The starting design is a nanobody set against a mostly helical surface of the molecular chaperone DnaK from Pelagibaculum spongiae, possibly just one domain of it. Every structure and binding effect here is a computer prediction, not a measurement.

Target: MLGIRYKKLRWWLQIMASNQLIQDTLDSLREQLQAELVQGNDSAAAVELDQNKVGRLSRMDAMQQQAMQQARLRSIQKRLSDIHRAEEALQHDEYGLCEECGEAISKQRMQVRPESVLCIGCAEKMEH

Starting nanobody: QVQLVESGGGLVQAGDSLTLSCAASGRTSSLATMGWFRQHPGKEREFVASIFWNTGKTYYADSVKGRFTISRDDVKNMVYLQMNSLKPEDTAVYYCAAPDQLPVFLEEEFFQYWGQGTQVTVSS

Here is the predicted structure of the unmutated complex.
């Protein structure tokens, strides 16, 4: 078991980009998400202002729009937190390993979500 | 959605310099990085160099470090590869390439946009 994890980690490290490239990608992603967070806060404020105007939207529709915006903001904040966890993993030569099971996270998942700290199987368990 | 067009290849002698250019067009505002790969006869494409659009940070394969310089012209949406001290082993088809997402891997399978390639031949 230990040897299998070591082989997957070693193979993974042999094909990964340099730590500096990964850190720069995480930095760029953080900037993108922080900008989206600011825009989302502005959209949430605009929805609140529109709700205060007479006759534009029903109260139920405005509450549904605000709930969707809050869910989006929570998702962005979780991704920002995951970036920090991914940076910790990078500093300890553990980037690309699932925090829960220790297996290598797939290349496809890491390319799509560079901040990933859980493999898809463990991430699904945490959501249920 | 992004088109990449290379130019500047040719036949040179060992020790010479050559500059490759890559023009990007289309939805270039979505590009995070651009880079160069090369393909030696009978081999897979290998990474050469890349540059981040927003920071200008650069990355080089060990085999070209110190000899090649990648740069970017933000106004013209151009990327350049200045190749100095060329060696016969630099002979390859050079490709401009870009991923559609922020890169974690510098392997050709993770780059979605490719130019047509330009031949560089370095005679001894």
């Amino acid at each position: 078991m230990l040897g299998i994890r070591y082989k997957k980690l070693r193979w993974w490290l042999q094909i990964m980009a340099s730590n500096q490239l990964i850190q720069d990608t995480l930095d760029s992603l953080r900037e993108q998400l922080q900008a989206e967070l600011v825009q989302g806060n502005d959209s949430a404020a605009a929805v609140e202002l529109d709700q205060n105007k007479v006759g534009r939207l029903s109260r139920m529709d405005a509450m549904q729009q605000q709930a969707m915006q809050q869910a989006r903001l929570r998702s962005i904040q979780k991704r920002l937190s995951d970036i920090h966890r991914a940076e910790e993993a990078l500093q300890h030569d553990e980037y690309g390993l699932c925090e829960e099971c220790g297996e290598a996270i797939s290349k496809q998942r890491m390319q799509v979500r560079p901040e990933s700290v859980l493999c898809i199987g463990c991430a699904e368990k945490m959501e249920h | 959605q992004v088109q990449l067009v290379e130019s500047g290849g040719g036949l040179v002698q060992a020790g010479d310099s050559l500059t490759l250019s890559c023009a990007a067009s289309g939805r270039t505002s979505s590009l995070a990085t651009m880079g160069w790969f090369r393909q030696h006869p009978g081999k897979e494409r290998e990474f050469v160099a890349s540059i981040f659009w927003n920071t200008g940070k650069t990355y080089y394969a060990d085999s070209v470090k110190g000899r090649f310089t990648i740069s970017r012209d933000d106004v013209k949406n151009m990327v350049y590869l200045q190749m100095n001290s060329l060696k016969p082993e630099d002979t390859a088809v050079y490709y401009c390439a870009a991923p559609d997402q922020l890169p974690v891997f510098l392997e050709e399978e993770f780059f979605q946009y490719w130019g047509q390639g330009t031949q560089v031949t370095v005679s001894s």

Numbering is sequential along each chain, with no antibody scheme. The nanobody's CDR2 lies against the target around L21 and D24. CDR3 reaches from target T25, S28 and L29 across to a second patch at target K107, M110, Q111 and P114. Each round swaps nanobody residues in the working design, the best one so far.

## Round 1: Q101→R

Q101, in CDR3, only grazes target Q111 and V112. With arginine there, predicted binding is stronger, and the swap joins the working design. R101 packs against both residues, although L102 loses its backbone hydrogen bond to target Q111. The longer side chain probably supplies reach that glutamine lacks.

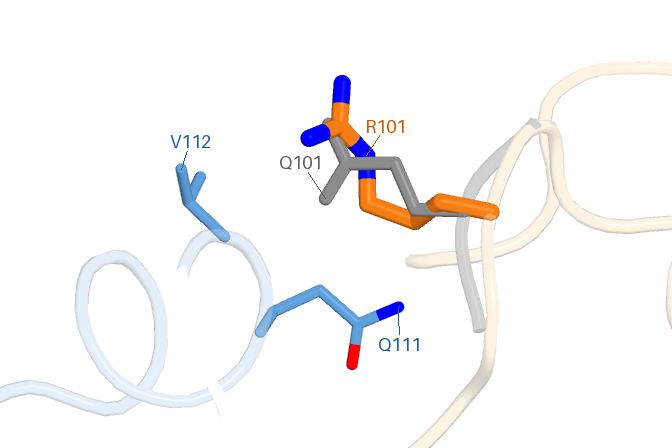
Q101→R beside target Q111 and V112, with the old side chain gray, the new one orange and target residues blue. Here and below, any dashes link polar atoms that lie close in one sampled model; the text goes by what most predictions agree on, which may be fewer bonds.

## Round 2: F105→L

CDR3's F105 rests on target K107 and M110. Leucine weakens predicted binding. The pose shifts and L105 settles on target W11 and Q14. CDR2 gains contacts, but apparently too little to offset losing the V104 backbone hydrogen bond to target Q111 and the E107 salt bridge to target K107.

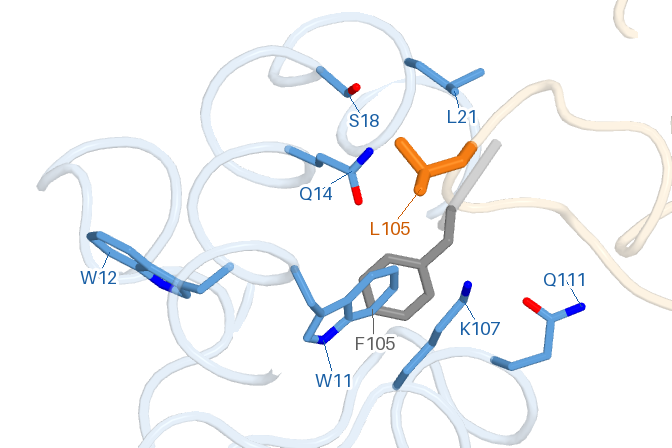
F105→L with target W11, Q14, K107 and Q111.

## Round 3: F105→Y

Tyrosine adds a hydroxyl to the same ring over target K107 and M110. Predicted binding is essentially unchanged, and F105 stays. Y105 keeps target K107, leaves M110 and hydrogen-bonds to Q111 through the backbone, while V104 picks up target T25. The gains and losses seem to cancel.

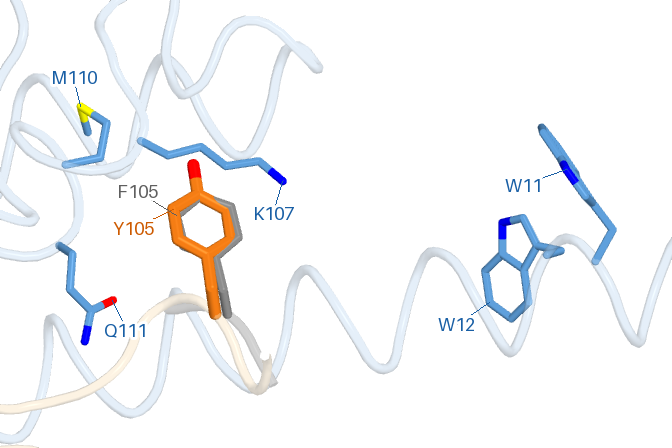
F105→Y with target K107, M110 and Q111.

## Round 4: F52→P/V104→P/F105→I

CDR2's F52 covers target L21 and D24. V104 touches target P114 and makes a backbone hydrogen bond to Q111, and F105 leans on target K107 and M110. Predicted binding is much weaker, with no reliable pose. Proline has no backbone NH and could distort either loop, but the swaps cannot be judged separately.

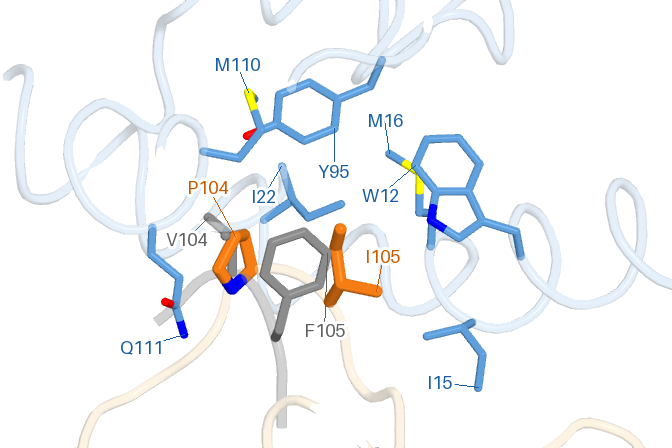
V104→P and F105→I with target I22, Y95, M110 and Q111.

## Round 5: F52→G/F105→V/E107→Q

These swaps remove the F52 ring from target L21 and D24, shrink F105 beside target K107 and M110, and neutralize E107, the salt bridge partner of target K107. The variant is far weaker in predicted binding and cannot be placed with confidence. Giving up packing and a charge pair together is plausibly too much.

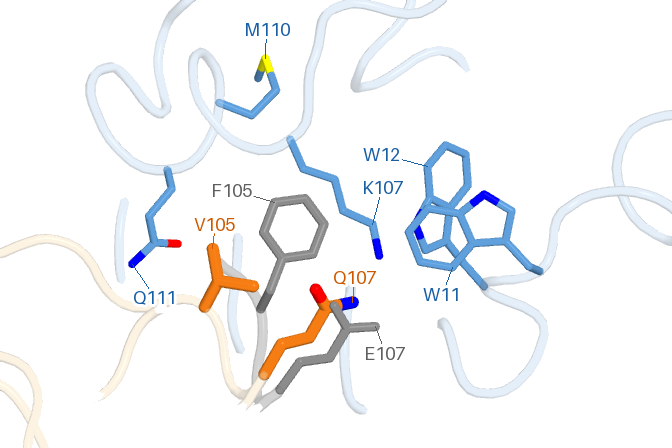
F105→V and E107→Q, overlaid on the working design's pose, with target K107, M110 and Q111.

## Round 6: E107→K

This reverses the charge of the CDR3 glutamate paired with target K107. Predicted binding weakens. The new lysine finds no lasting partner, though Y59 adds packing on target D24. The likely cost is trading an attraction for two like charges.

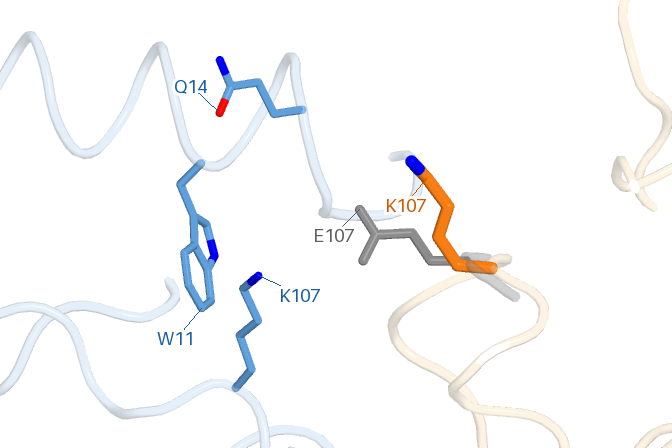
E107→K with target W11, Q14 and K107.

## Round 7: Y59→W/L102→F/P103→G

CDR2's Y59 touches target L21 and hydrogen-bonds to D24. In CDR3, L102 lies on target T25, S28 and L29, and the P103 backbone bonds to target T25. The result is weaker predicted binding. W59 and F102 keep the old contacts and add target Q20 and P114 respectively, but G103 loses its hydrogen bond. A floppier loop may outweigh the extra packing, though no swap is isolated here.

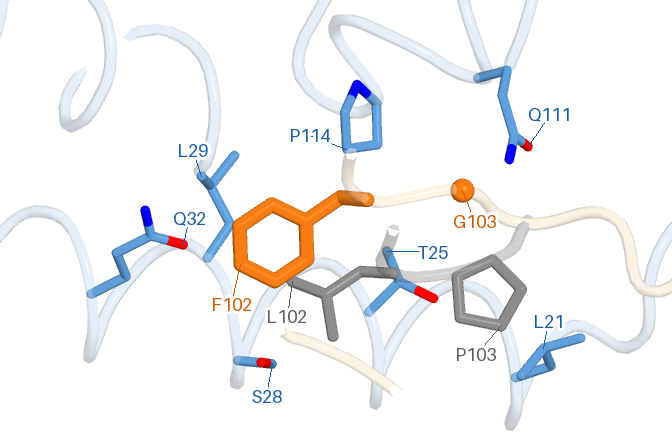
L102→F and P103→G with target T25, S28, L29 and P114.

## Round 8: P103→A

Now P103, with its backbone bond to target T25, changes alone. Alanine gives weaker predicted binding. The bond disappears and L102 slips off target S28, which F52 and N54 now contact. Proline's ring probably holds the backbone so that its carbonyl faces the threonine.

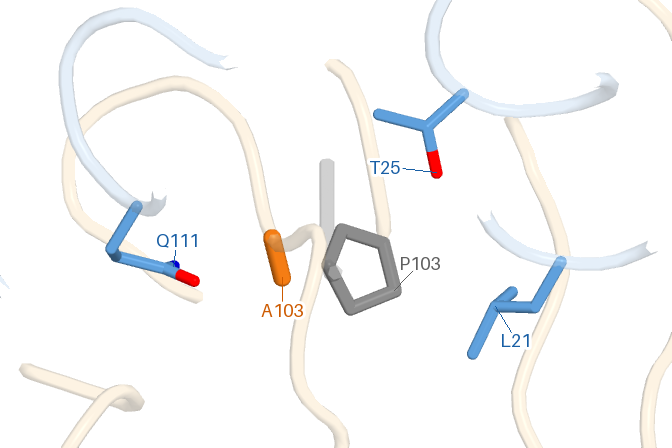
P103→A with target L21, T25 and Q111.

## Round 9: K57→H/V104→N/F105→D

CDR2's K57 forms a salt bridge with target D24. V104 meets target Q111 and P114, and F105 meets target K107 and M110. Predicted binding falls sharply, and no trustworthy pose emerges. Histidine is mostly uncharged, and asparagine and aspartate are costly to bury, so any of the three could contribute.

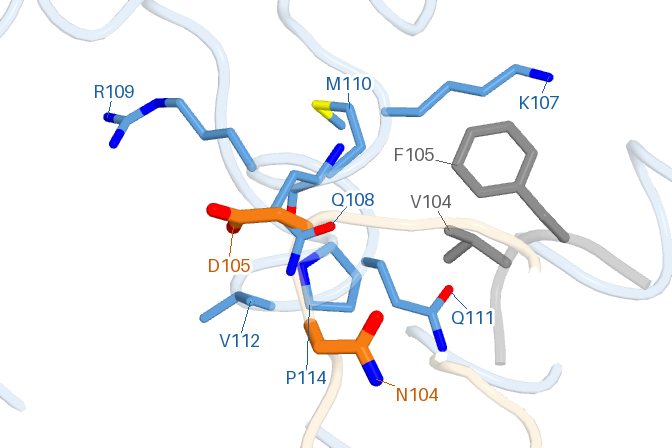
V104→N and F105→D, overlaid on the working design's pose, with target K107, M110, Q111 and P114.

## Round 10: F52→H/P103→N/L106→F

F52 and CDR3's L106 both pack against target L21, with F52 also on target D24, while P103 bonds to target T25. This combination is predicted to bind much more weakly, with no dependable placement. Losing the proline is a suspect after round 8, but a polar ring or added bulk beside target L21 may also hurt.

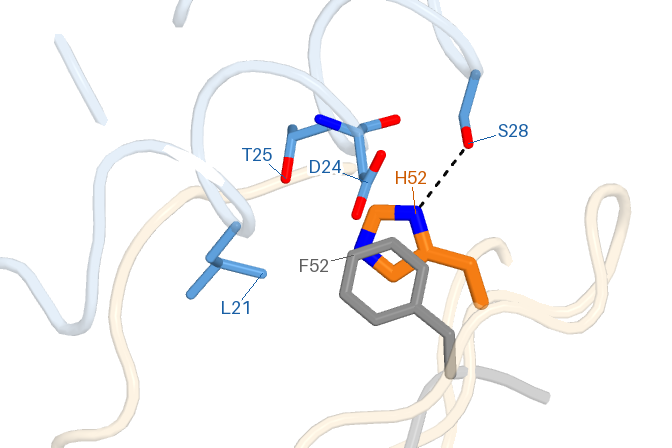
F52→H with target L21, D24, T25 and S28.

## Round 11: D100→P/F105→L

CDR3's D100 has no regular target contact, while F105 sits on target K107 and M110. Predicted binding is far weaker and the pose is uncertain. Leucine alone cost less in round 2, so P100 seems to add strain here, perhaps because it directly follows another proline, P99.

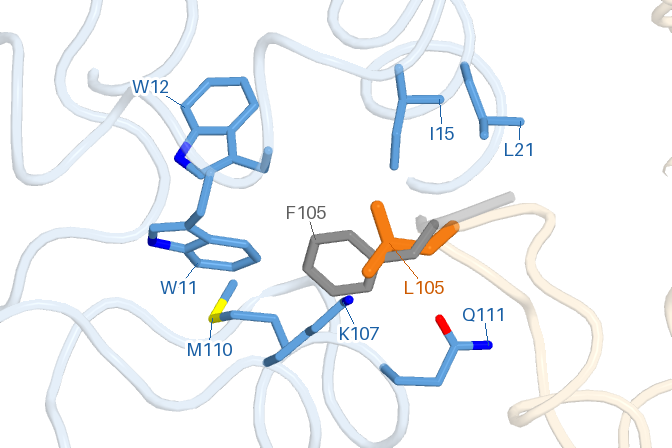
F105→L with target W11, I15, K107 and M110.

## Round 12: F52→G/R101→Q

One swap strips the ring from target L21 and D24, and the other shortens the side chain on target Q111 and V112. Together they weaken predicted binding. G52 makes no stable contact, Q101 hydrogen-bonds to the target Q111 backbone, and L102 comes off target S28 and L29. Lost packing is the likely cause, with each swap's share unknown.

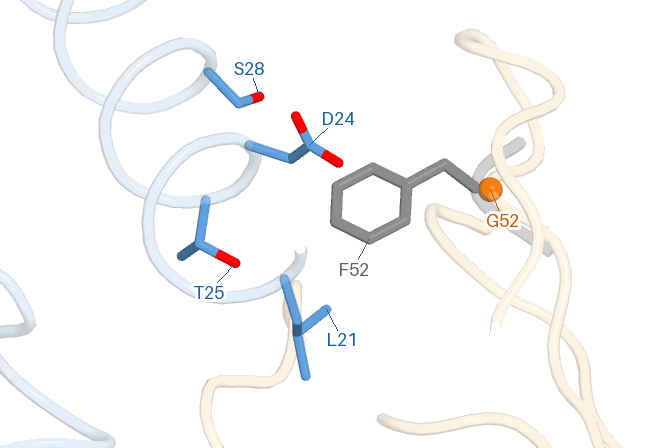
F52→G with target L21, D24, T25 and S28.

## Round 13: P99→S/F105→L

P99, near the start of CDR3, makes no steady contact with the target, and F105 packs on target K107 and M110. Predicted binding comes out stronger, and both swaps are kept. L105 touches target W11, Q14, I15 and K107 and makes a backbone hydrogen bond to Q111, while V104 gains target Y95.

Only S99 separates this variant from round 2, yet it has no target partner. It may loosen the loop enough to seat the leucine without breaking neighboring bonds.

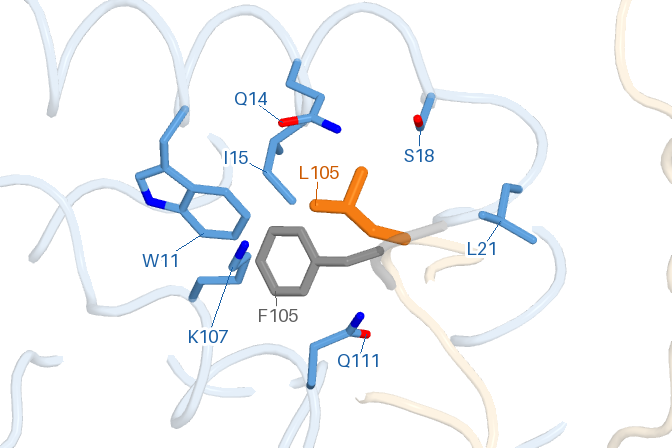
F105→L with target W11, Q14, I15, K107 and Q111.

## Round 14: R101→Q

In the updated loop, R101 packs on target V112. Going back to glutamine makes predicted binding weaker. Q101 only brushes target Q111 and V112, and despite some gains elsewhere, F52, Y59 and V104 all lose packing. As in round 1, arginine's reach appears to matter.

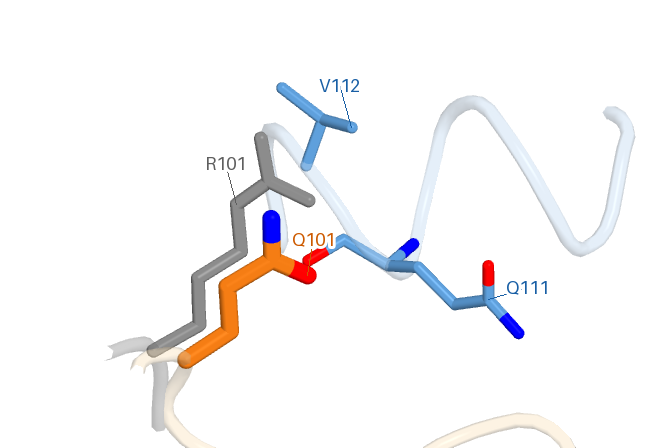
R101→Q with target Q111 and V112.

## Round 15: A32→Q/W53→V/D100→P

A32 in CDR1, W53 in CDR2 and D100 in CDR3 all lack steady target contacts. The trio strengthens predicted binding and enters the working design. The nanobody's new Q32 hydrogen-bonds to the target's own Q32, while V53 and P100 still have no partners. That bond may help, and P100 may fit better after serine than after proline, but no single swap can take the credit.

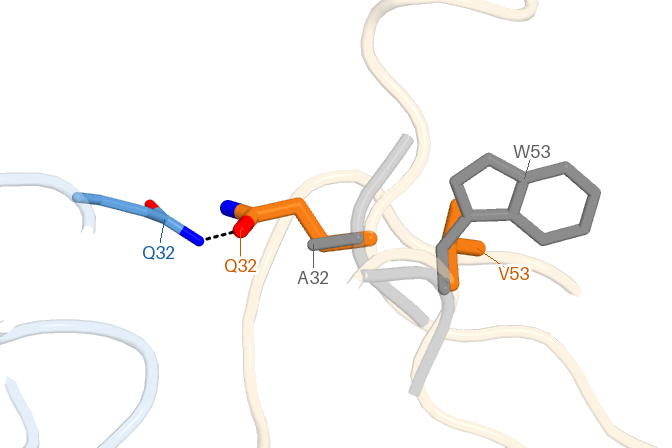
A32→Q and W53→V with target Q32.

## Round 16: F110→Y

CDR3's F110 has only a light touch on target Q111. Adding a hydroxyl yields weaker predicted binding. Y110 makes no lasting contact, and both V104 and L105 lose their backbone hydrogen bonds to target Q111. The phenylalanine may support the loop's shape in a way that the more polar ring disturbs.

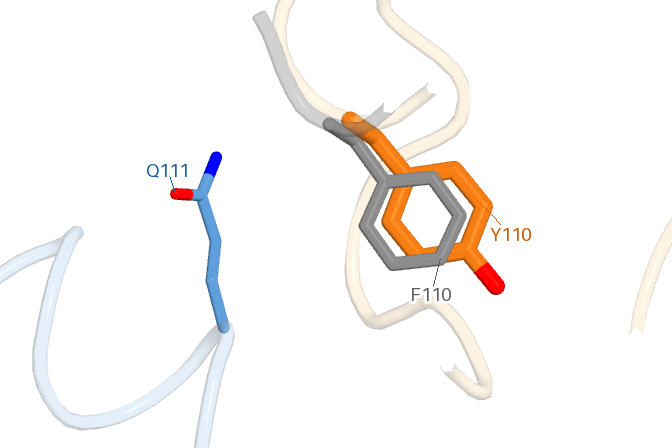
F110→Y with target Q111.

## Round 17: P103→D

P103 still holds its backbone hydrogen bond to target T25. With aspartate, predicted binding is much weaker and no convincing pose remains. Like alanine, aspartate gives up the ring's constraint, and it probably also forces a charge into a snug part of the interface.

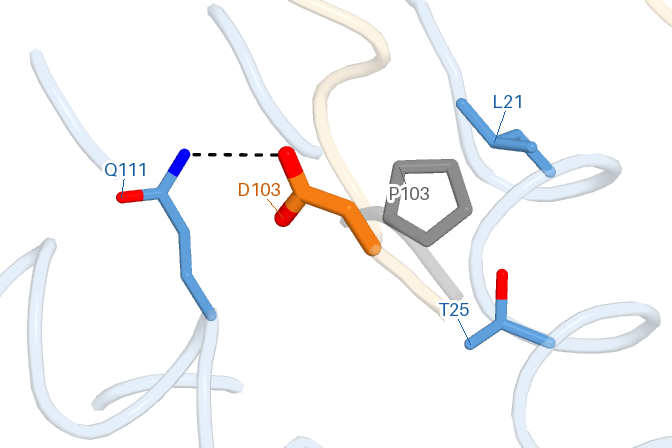
P103→D with target L21, T25 and Q111.

## Round 18: F52→W/Y59→F/V104→T

F52 packs on target L21, D24 and T25. Y59 touches target L21 and hydrogen-bonds to D24. V104 nestles among target I22, Y95, M110, Q111 and P114. Predicted binding drops steeply, leaving the pose unresolved. A larger ring, a missing hydroxyl and a polar group in a largely hydrophobic pocket are all possible causes.

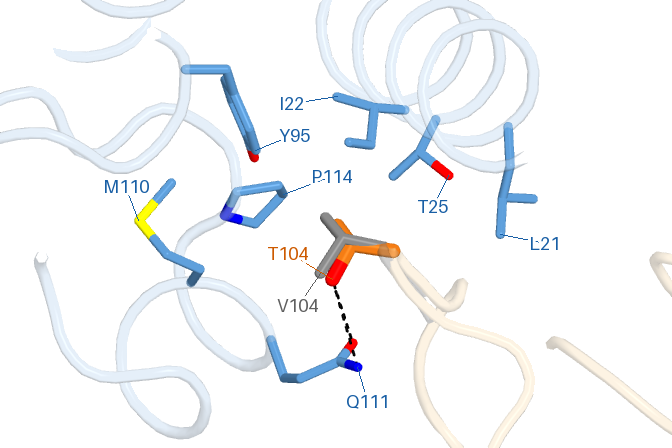
V104→T with target I22, Y95, M110, Q111 and P114.

## The resulting design

The best design comes from round 15 and carries A32→Q/W53→V/P99→S/D100→P/Q101→R/F105→L. Its predicted binding is much stronger than the starting design's, and its interface is modelled with confidence.

Final nanobody: QVQLVESGGGLVQAGDSLTLSCAASGRTSSLQTMGWFRQHPGKEREFVASIFVNTGKTYYADSVKGRFTISRDDVKNMVYLQMNSLKPEDTAVYYCAASPRLPVLLEEEFFQYWGQGTQVTVSS

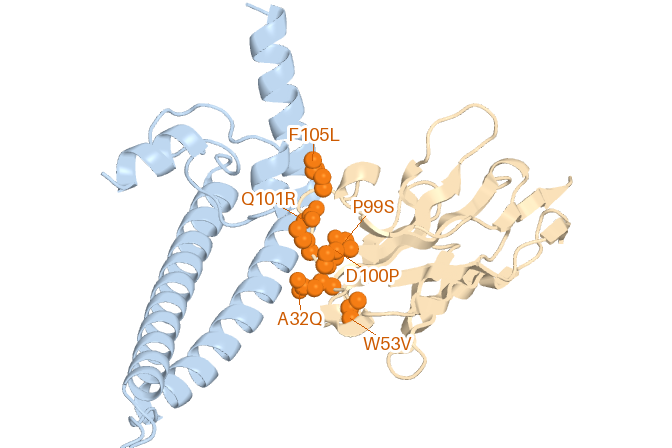
The whole final complex, with the target pale blue, the nanobody pale orange and the side chains that differ from the start as orange spheres.

Along the target's helical stretch from L21 to Q32, the predictions favor hydrophobic cover with polar partners at the edges. The nanobody's F52, Y59 and L106 cover target L21, and L102 lies across target T25, S28 and L29. K57 and Y59 pair with target D24, and a CDR1 glutamine reaches target Q32. Most of these positions changed only in groups, so their individual value is less certain than that of P103, whose backbone bonds to target T25.

At the second patch, the predictions favor a small hydrophobic residue at nanobody position 104, a long arginine at 101, and acidic side chains facing target K107, supplied by E107 and E109. Leucine suits nanobody position 105 when serine occupies 99. The backbone hydrogen bonds from V104 and L105 to target Q111 appear worth protecting.

The predictions argue against replacing P103, putting a positive charge opposite target K107, adding a hydroxyl to F110, or changing several packed residues at once. They also favor judging each CDR3 swap alongside its neighbors, because a residue with no target contact can decide whether another one fits.